# A helical minibinder against a putative transcriptional regulator from Methanomethylovorans

Target sequence, possibly a single domain of the protein: MEQEVAIDENEIKQMCNLFKVLSSPIRLRIAYYLSKQDYCVEALVHALNEKQNLVSHHLSVMKQNGAVDSYRNSRYTYYRLKPEVSQLLNRKN

Starting binder, 68 residues: QEEEEEEELLFFIEKILALRIRALFKFRSLFRRQKNGRSRRRLRRVIRVVEENIENIREFIEEFREEQ

The site was largely helical and nonpolar. The binder's first helix ran across the target's Phe19, Leu22, Leu28, Tyr32 and Leu89, while its second helix reached from the target's Ile7 and Glu9, past Cys16, to Pro25. All structures and binding effects described here were computed, and none was measured. Each mutant was compared with its parent, the best design up to that point.

## The middle of the first helix

Ile16Val left predicted binding about the same. The binder's isoleucine had rested against the target's Leu28 and Leu89. Valine, one carbon shorter, kept Leu28 and touched Leu22 in place of Leu89, while the binder's Leu43 lost contact with the target's Ile7. Either branched hydrocarbon apparently suited this leucine-lined surface, and the parent was retained.

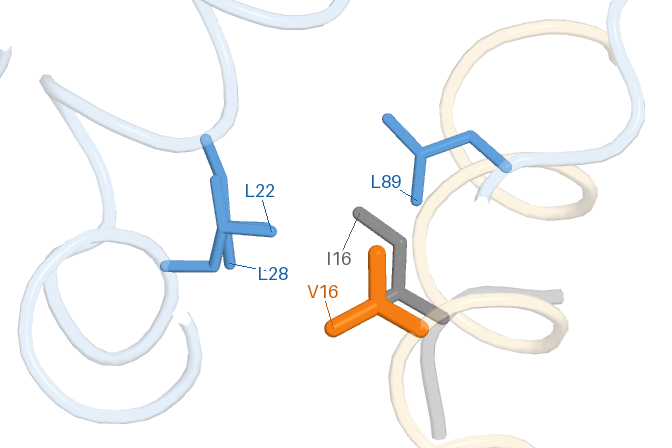
Ile16Val beside the target's Leu22, Leu28 and Leu89, with the old side chain in gray, the new one in orange and target residues in blue. These views use one predicted model apiece and draw its polar contacts as dashes; the text goes by what most predictions agree on, which may be fewer bonds.

Ile16Arg together with Arg20Asn gave a predicted loss. In the parent, Ile16 lay among target leucines, and Arg20 touched the target's Phe19 and Leu22 and hydrogen-bonded to the Phe19 backbone. The mutant could not be placed reliably on the target, so its contacts were unknown. A charge among leucines and a shorter reach at position 20 were both plausible liabilities, but this pair could not separate them. Neither change was kept.

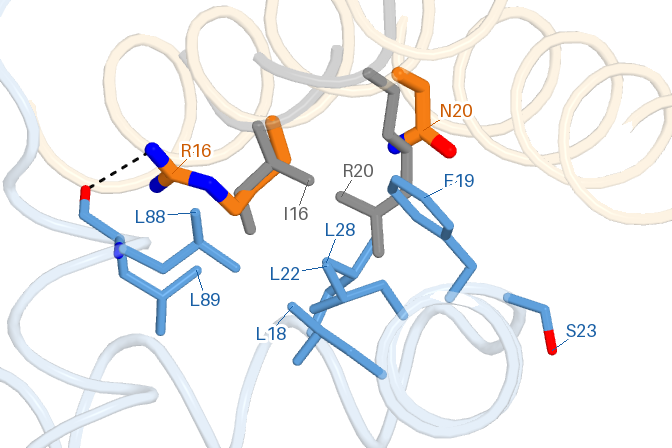
Ile16Arg and Arg20Asn, with target residues including Phe19, Leu22, Leu28 and Leu89.

Leu19Trp produced a predicted gain. The binder's leucine had touched only the target's Leu89, whereas tryptophan spread over Phe19, Leu22 and Leu88. Nearby, the binder's Arg22 gained a hydrogen bond to the backbone of target Leu88, and Lys15 lost its bond to that of Leu89. The binder's Phe12 and Phe27 also reached the target's Ser35 and Ile12, respectively. The broad indole ring probably covered nonpolar surface that leucine had left open. This mutant became the parent.

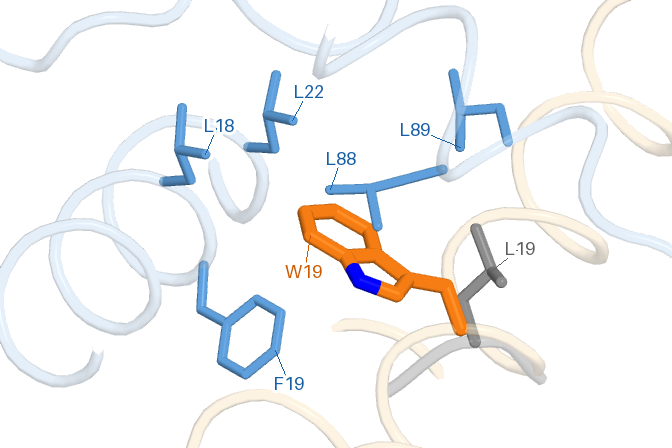
Leu19Trp among the target's Leu18, Phe19, Leu22, Leu88 and Leu89.

## The ends of the second helix

Arg42His was neutral in the predictions. The binder's arginine had lain against the target's Glu9 and formed a salt bridge with it, while histidine made no lasting contact with the target. The ion pair therefore seemed to be worth little, as is common where water competes for both charges. Arg42 stayed.

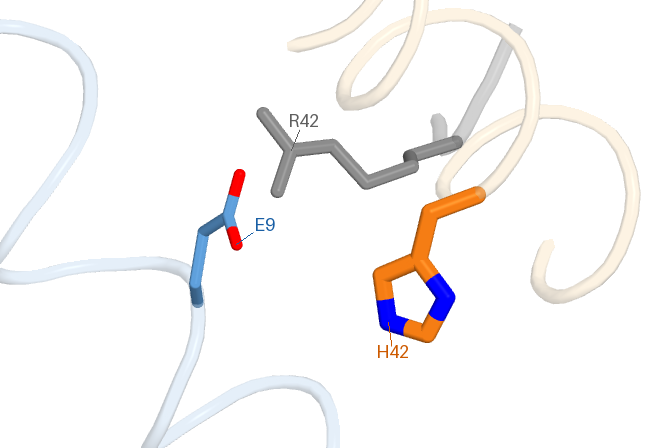
Arg42His near the target's Glu9.

A large predicted gain came with Arg42Phe and Phe60Tyr, made together. The binder's Phe42 gave up the salt bridge and settled against the target's Ile7, Glu9, Ile12 and Lys13. Charged residues such as glutamate and lysine have hydrocarbon stems, which can join isoleucines in cradling a ring. At the helix's other end, Tyr60 touched the target's Pro25 and Leu28, just as phenylalanine had.

Elsewhere, the binder's Arg38 took up a salt bridge with target Glu9, Lys15 regained its bond to the backbone of target Leu89, and the Lys35 backbone bonded to target Glu4. The new contacts made position 42 the likelier source of the gain, although neither change was tested alone in this parent. Both were carried forward.

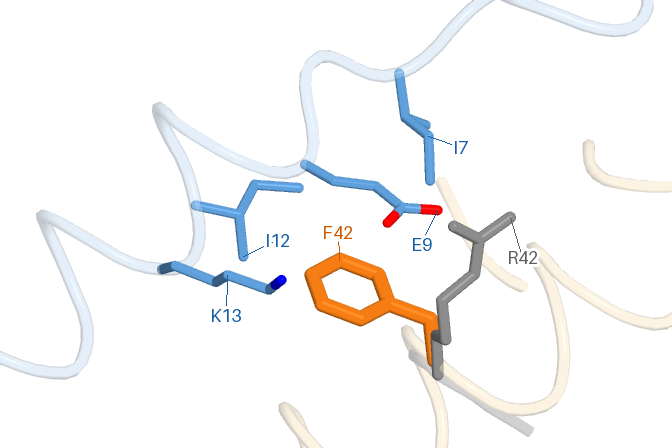
Arg42Phe with the target's Ile7, Glu9, Ile12 and Lys13.

Phe42Leu resulted in a predicted loss. Leucine still touched the target's Glu9, Ile12 and Lys13 but no longer reached Ile7. New contacts elsewhere, including one between the binder's Ser39 and that same Ile7, did not compensate. Taken with the histidine result, this suggested that the patch preferred a side chain both broad and nonpolar. Phe42 was retained.

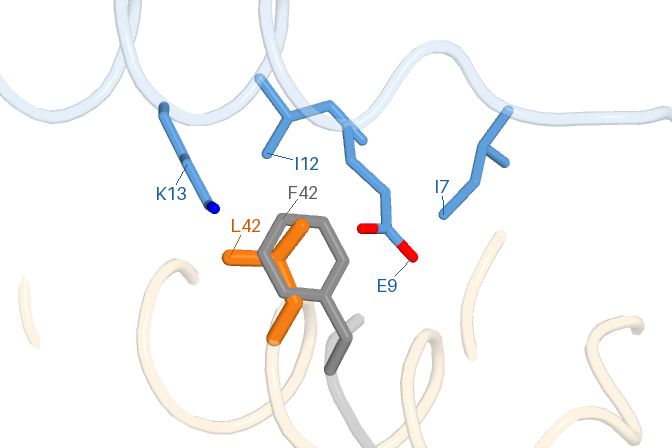
Phe42Leu with the target's Ile7, Glu9, Ile12 and Lys13.

## The first helix near the target's Tyr32

Leu9Ile made little difference to predicted binding. The binder's leucine had contacted the target's Arg29 and Tyr32, and isoleucine, which branches closer to the backbone, kept only Tyr32. The binder's Glu6 formed a salt bridge with Arg29, possibly offsetting the lost packing, while the bond from its Lys35 to target Glu4 disappeared. The parent kept Leu9.

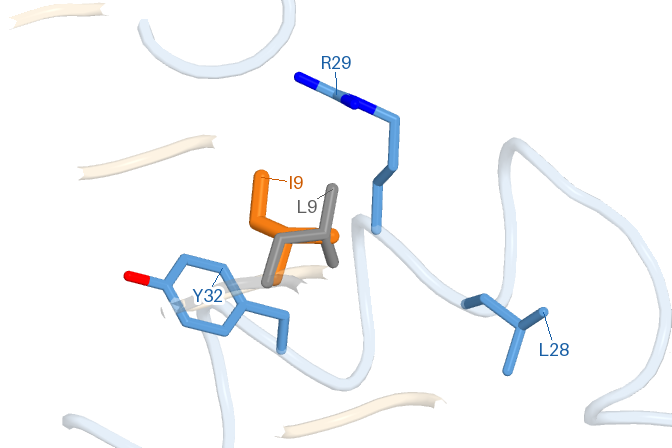
Leu9Ile near the target's Leu28, Arg29 and Tyr32.

## The target backbone at Phe19 and Leu22

Arg20Lys brought a predicted gain. In this parent, the binder's arginine lay against the target's Phe19 and hydrogen-bonded to Ser23 and to the backbone of Phe19 and Leu22. Lysine preserved the packing and the backbone bonds but dropped Ser23, and the bond from binder Lys35 to target Glu4 was lost. These contacts did not explain the improvement, though a smaller donor group may have fitted more easily. Lys20 was adopted.

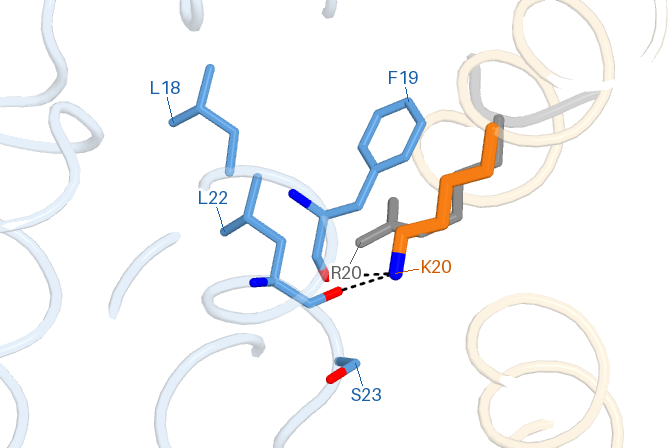
Arg20Lys beside the target's Leu18, Phe19, Leu22 and Ser23.

Lys20Gln led to a predicted gain. Glutamine made the same contacts as lysine, so a positive charge was evidently unnecessary for bonding to this stretch of target backbone. Around it, the binder's Ile16, Val49 and Asn53 came against the target's Leu22, Cys16 and Ser23, respectively, while Val50 and Asn53 stopped packing against target Phe19. A neutral amide may have been cheaper to withdraw from water than a charged amine. This mutant replaced the parent.

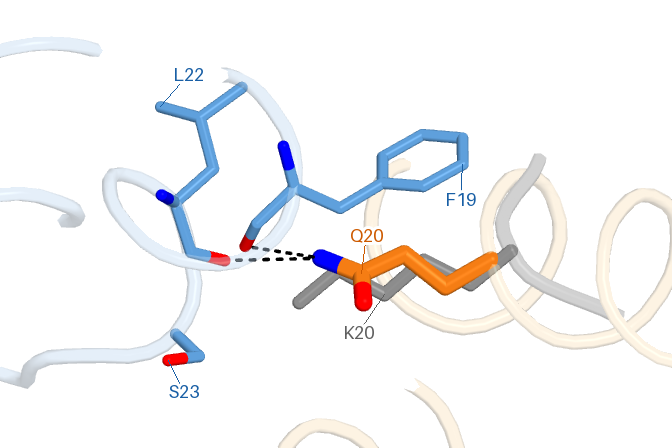
Lys20Gln beside the target's Phe19, Leu22 and Ser23.

For Gln20Met combined with Ser39Thr, the result was a predicted loss. Methionine touched the target's Phe19 and Leu22 but had no donor group for their backbone, and the binder's Asn53 also lost its bond to the Phe19 backbone. On the second helix, Ser39 had only grazed the target's Ile7 and Glu9, whereas threonine sat against Ile7. The missing hydrogen bonds were the more obvious suspect, but a cost from threonine could not be excluded. Both changes were discarded.

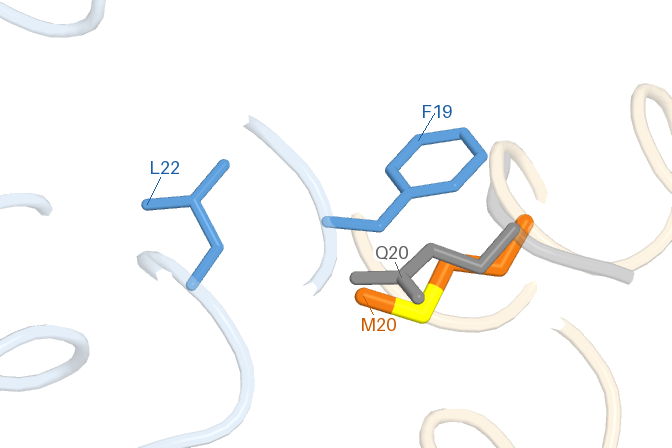
Gln20Met beside the target's Phe19 and Leu22.

## The margins of the interface

With Lys15Phe, predicted binding was essentially unchanged. The binder's lysine had touched the target's Leu89 and hydrogen-bonded to its backbone. Phenylalanine traded that bond for nonpolar contact spanning Leu88 and Leu89, while the binder's Phe12, Ile13 and Trp19 lost touch with the target's Ser35, Leu28 and Val85, respectively. The gains and losses may simply have cancelled. Lys15 remained.

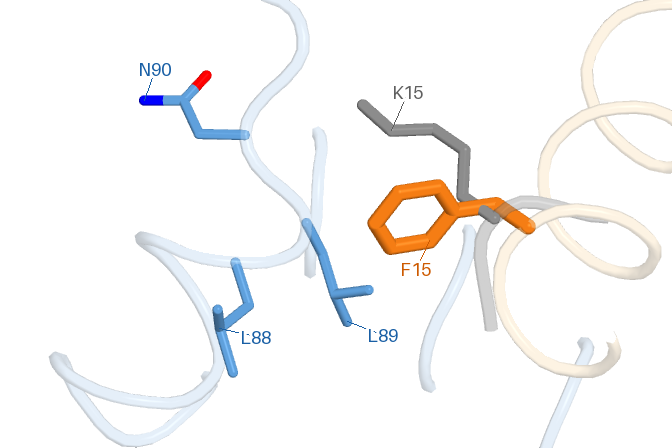
Lys15Phe near the target's Leu88, Leu89 and Asn90.

Glu67Leu had no appreciable predicted effect. At this position, near the binder's C terminus, neither side chain stayed in contact with the target, so the added hydrocarbon presumably had nothing to cover. The change was not kept.

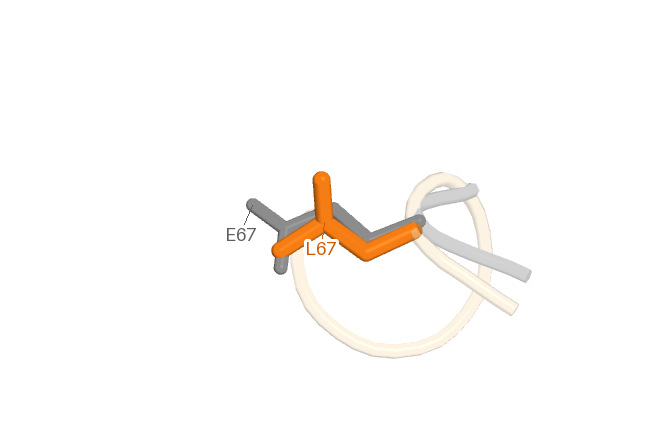
Glu67Leu, with no target residue close enough to be drawn.

Leu9Ile, now made in the parent carrying Gln20, scarcely altered predicted binding. As before, isoleucine held the target's Tyr32 and released Arg29. That arginine formed a salt bridge with the binder's Glu6 and this time also a hydrogen bond with its Tyr60. Polar partners thus seemed able to stand in for leucine's packing, without net benefit. Leu9 stayed.

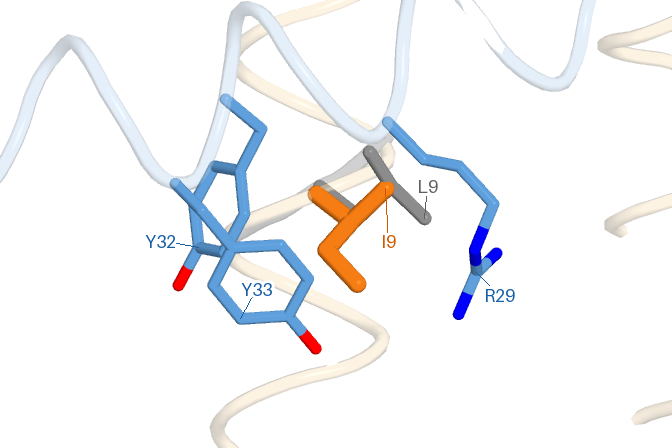
Leu9Ile near the target's Arg29, Tyr32 and Tyr33.

The pair Glu8Met and Arg33Val came out about level with the parent in predicted binding. Methionine kept the binder's contact with target Tyr32 but lacked glutamate's hydrogen bond to it. The binder's Glu5 supplied one instead, leaving the target's Tyr33 to do so. Valine preserved arginine's contact with target Val5 but gave up the salt bridge to Glu2. These outlying polar links appeared replaceable, although opposing effects of the two changes remained possible. Neither was adopted.

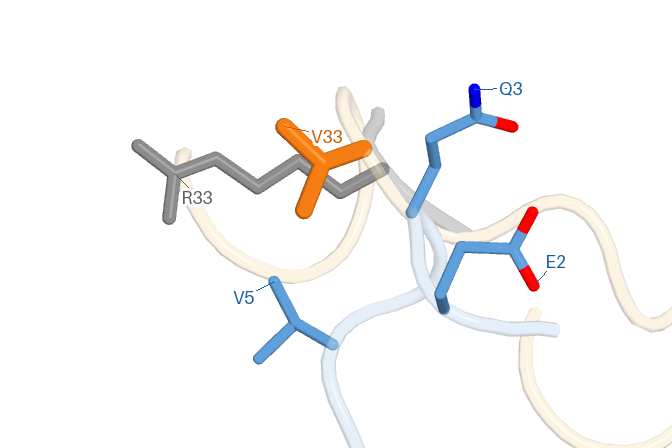
Arg33Val near the target's Glu2, Gln3 and Val5.

## Around the target's Phe19 and Ser23

Gln20Asn caused a predicted loss. Asparagine still touched the target's Phe19 but made none of glutamine's hydrogen bonds to the backbone of Phe19 and Leu22. Added packing, by the binder's Trp19 on target Leu89 and its Asn53 on target Phe19, did not make up the difference. The two side chains carry the same amide, so being one methylene shorter probably left asparagine out of reach. Gln20 was retained.

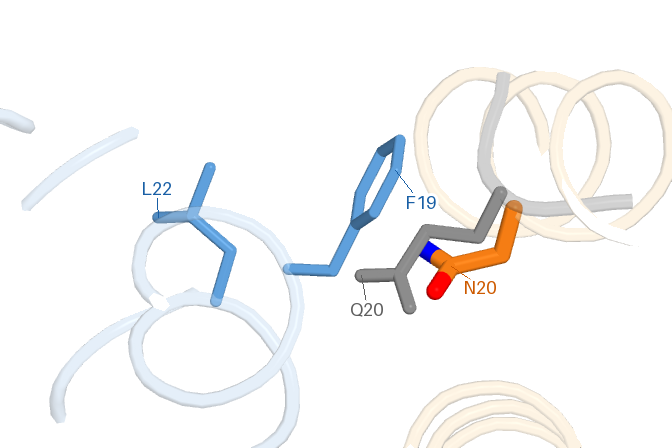
Gln20Asn beside the target's Phe19 and Leu22.

Asn53Asp yielded neither a predicted gain nor a loss. The binder's asparagine had hydrogen-bonded to the target's Ser23 and Phe19 backbone. Aspartate gave up those bonds, stayed against Ser23, and instead touched the target's Lys20 and bonded to its backbone. This position seemed to have alternative polar partners within reach, making it more forgiving than binder position 20. The parent kept Asn53.

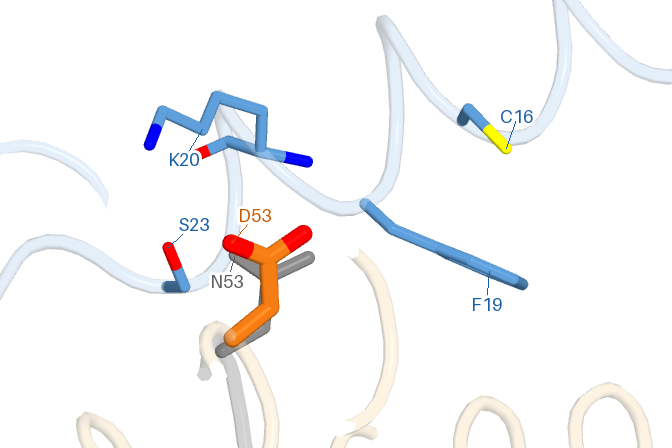
Asn53Asp near the target's Cys16, Phe19, Lys20 and Ser23.

## The whole interface

The best design overall was the one produced by Lys20Gln. Relative to the start it carried Leu19Trp, Arg20Gln, Arg42Phe and Phe60Tyr, with a large predicted gain and a confidently modelled interface.

Final binder: QEEEEEEELLFFIEKILAWQIRALFKFRSLFRRQKNGRSRRFLRRVIRVVEENIENIREYIEEFREEQ

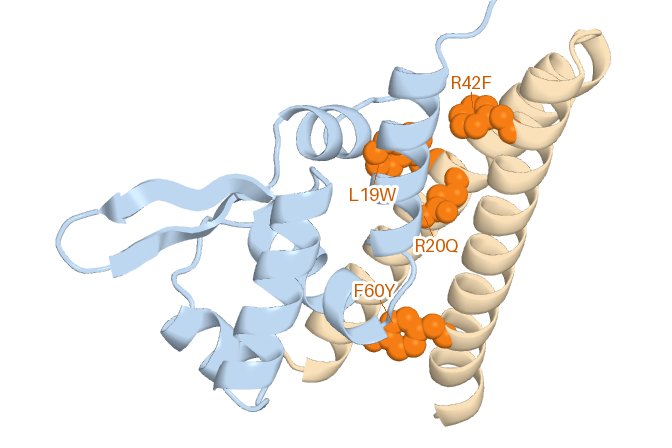
The final complex, with the target in pale blue, the binder in pale orange and the side chains that differ from the start as orange spheres.

The predictions favored broad nonpolar rings at two binder positions: tryptophan at 19, finally seated against the target's Leu18, Phe19, Val85 and Leu88, and phenylalanine at 42, against its Glu9, Ile12 and Lys13. Position 20 called for a donor long enough to reach the target backbone at Phe19 and Leu22, with glutamine preferred to lysine and lysine to arginine. Position 16 accepted isoleucine or valine beside target Leu28. Tyr60 covered the target's Pro25 and Leu28, though its advantage over phenylalanine was not established, and the binder's Phe12, never varied, lay against the target's Tyr32 and Leu89.

The changes tried at binder positions 8, 9, 15, 33, 53 and 67 offered no predicted advantage. The predictions argued against leucine at 19 or 42 and asparagine at 20, and less firmly against arginine at 16 and methionine at 20, which appeared only in paired changes. Overall, they favored covering the target's nonpolar patches and reaching its backbone over preserving peripheral salt bridges.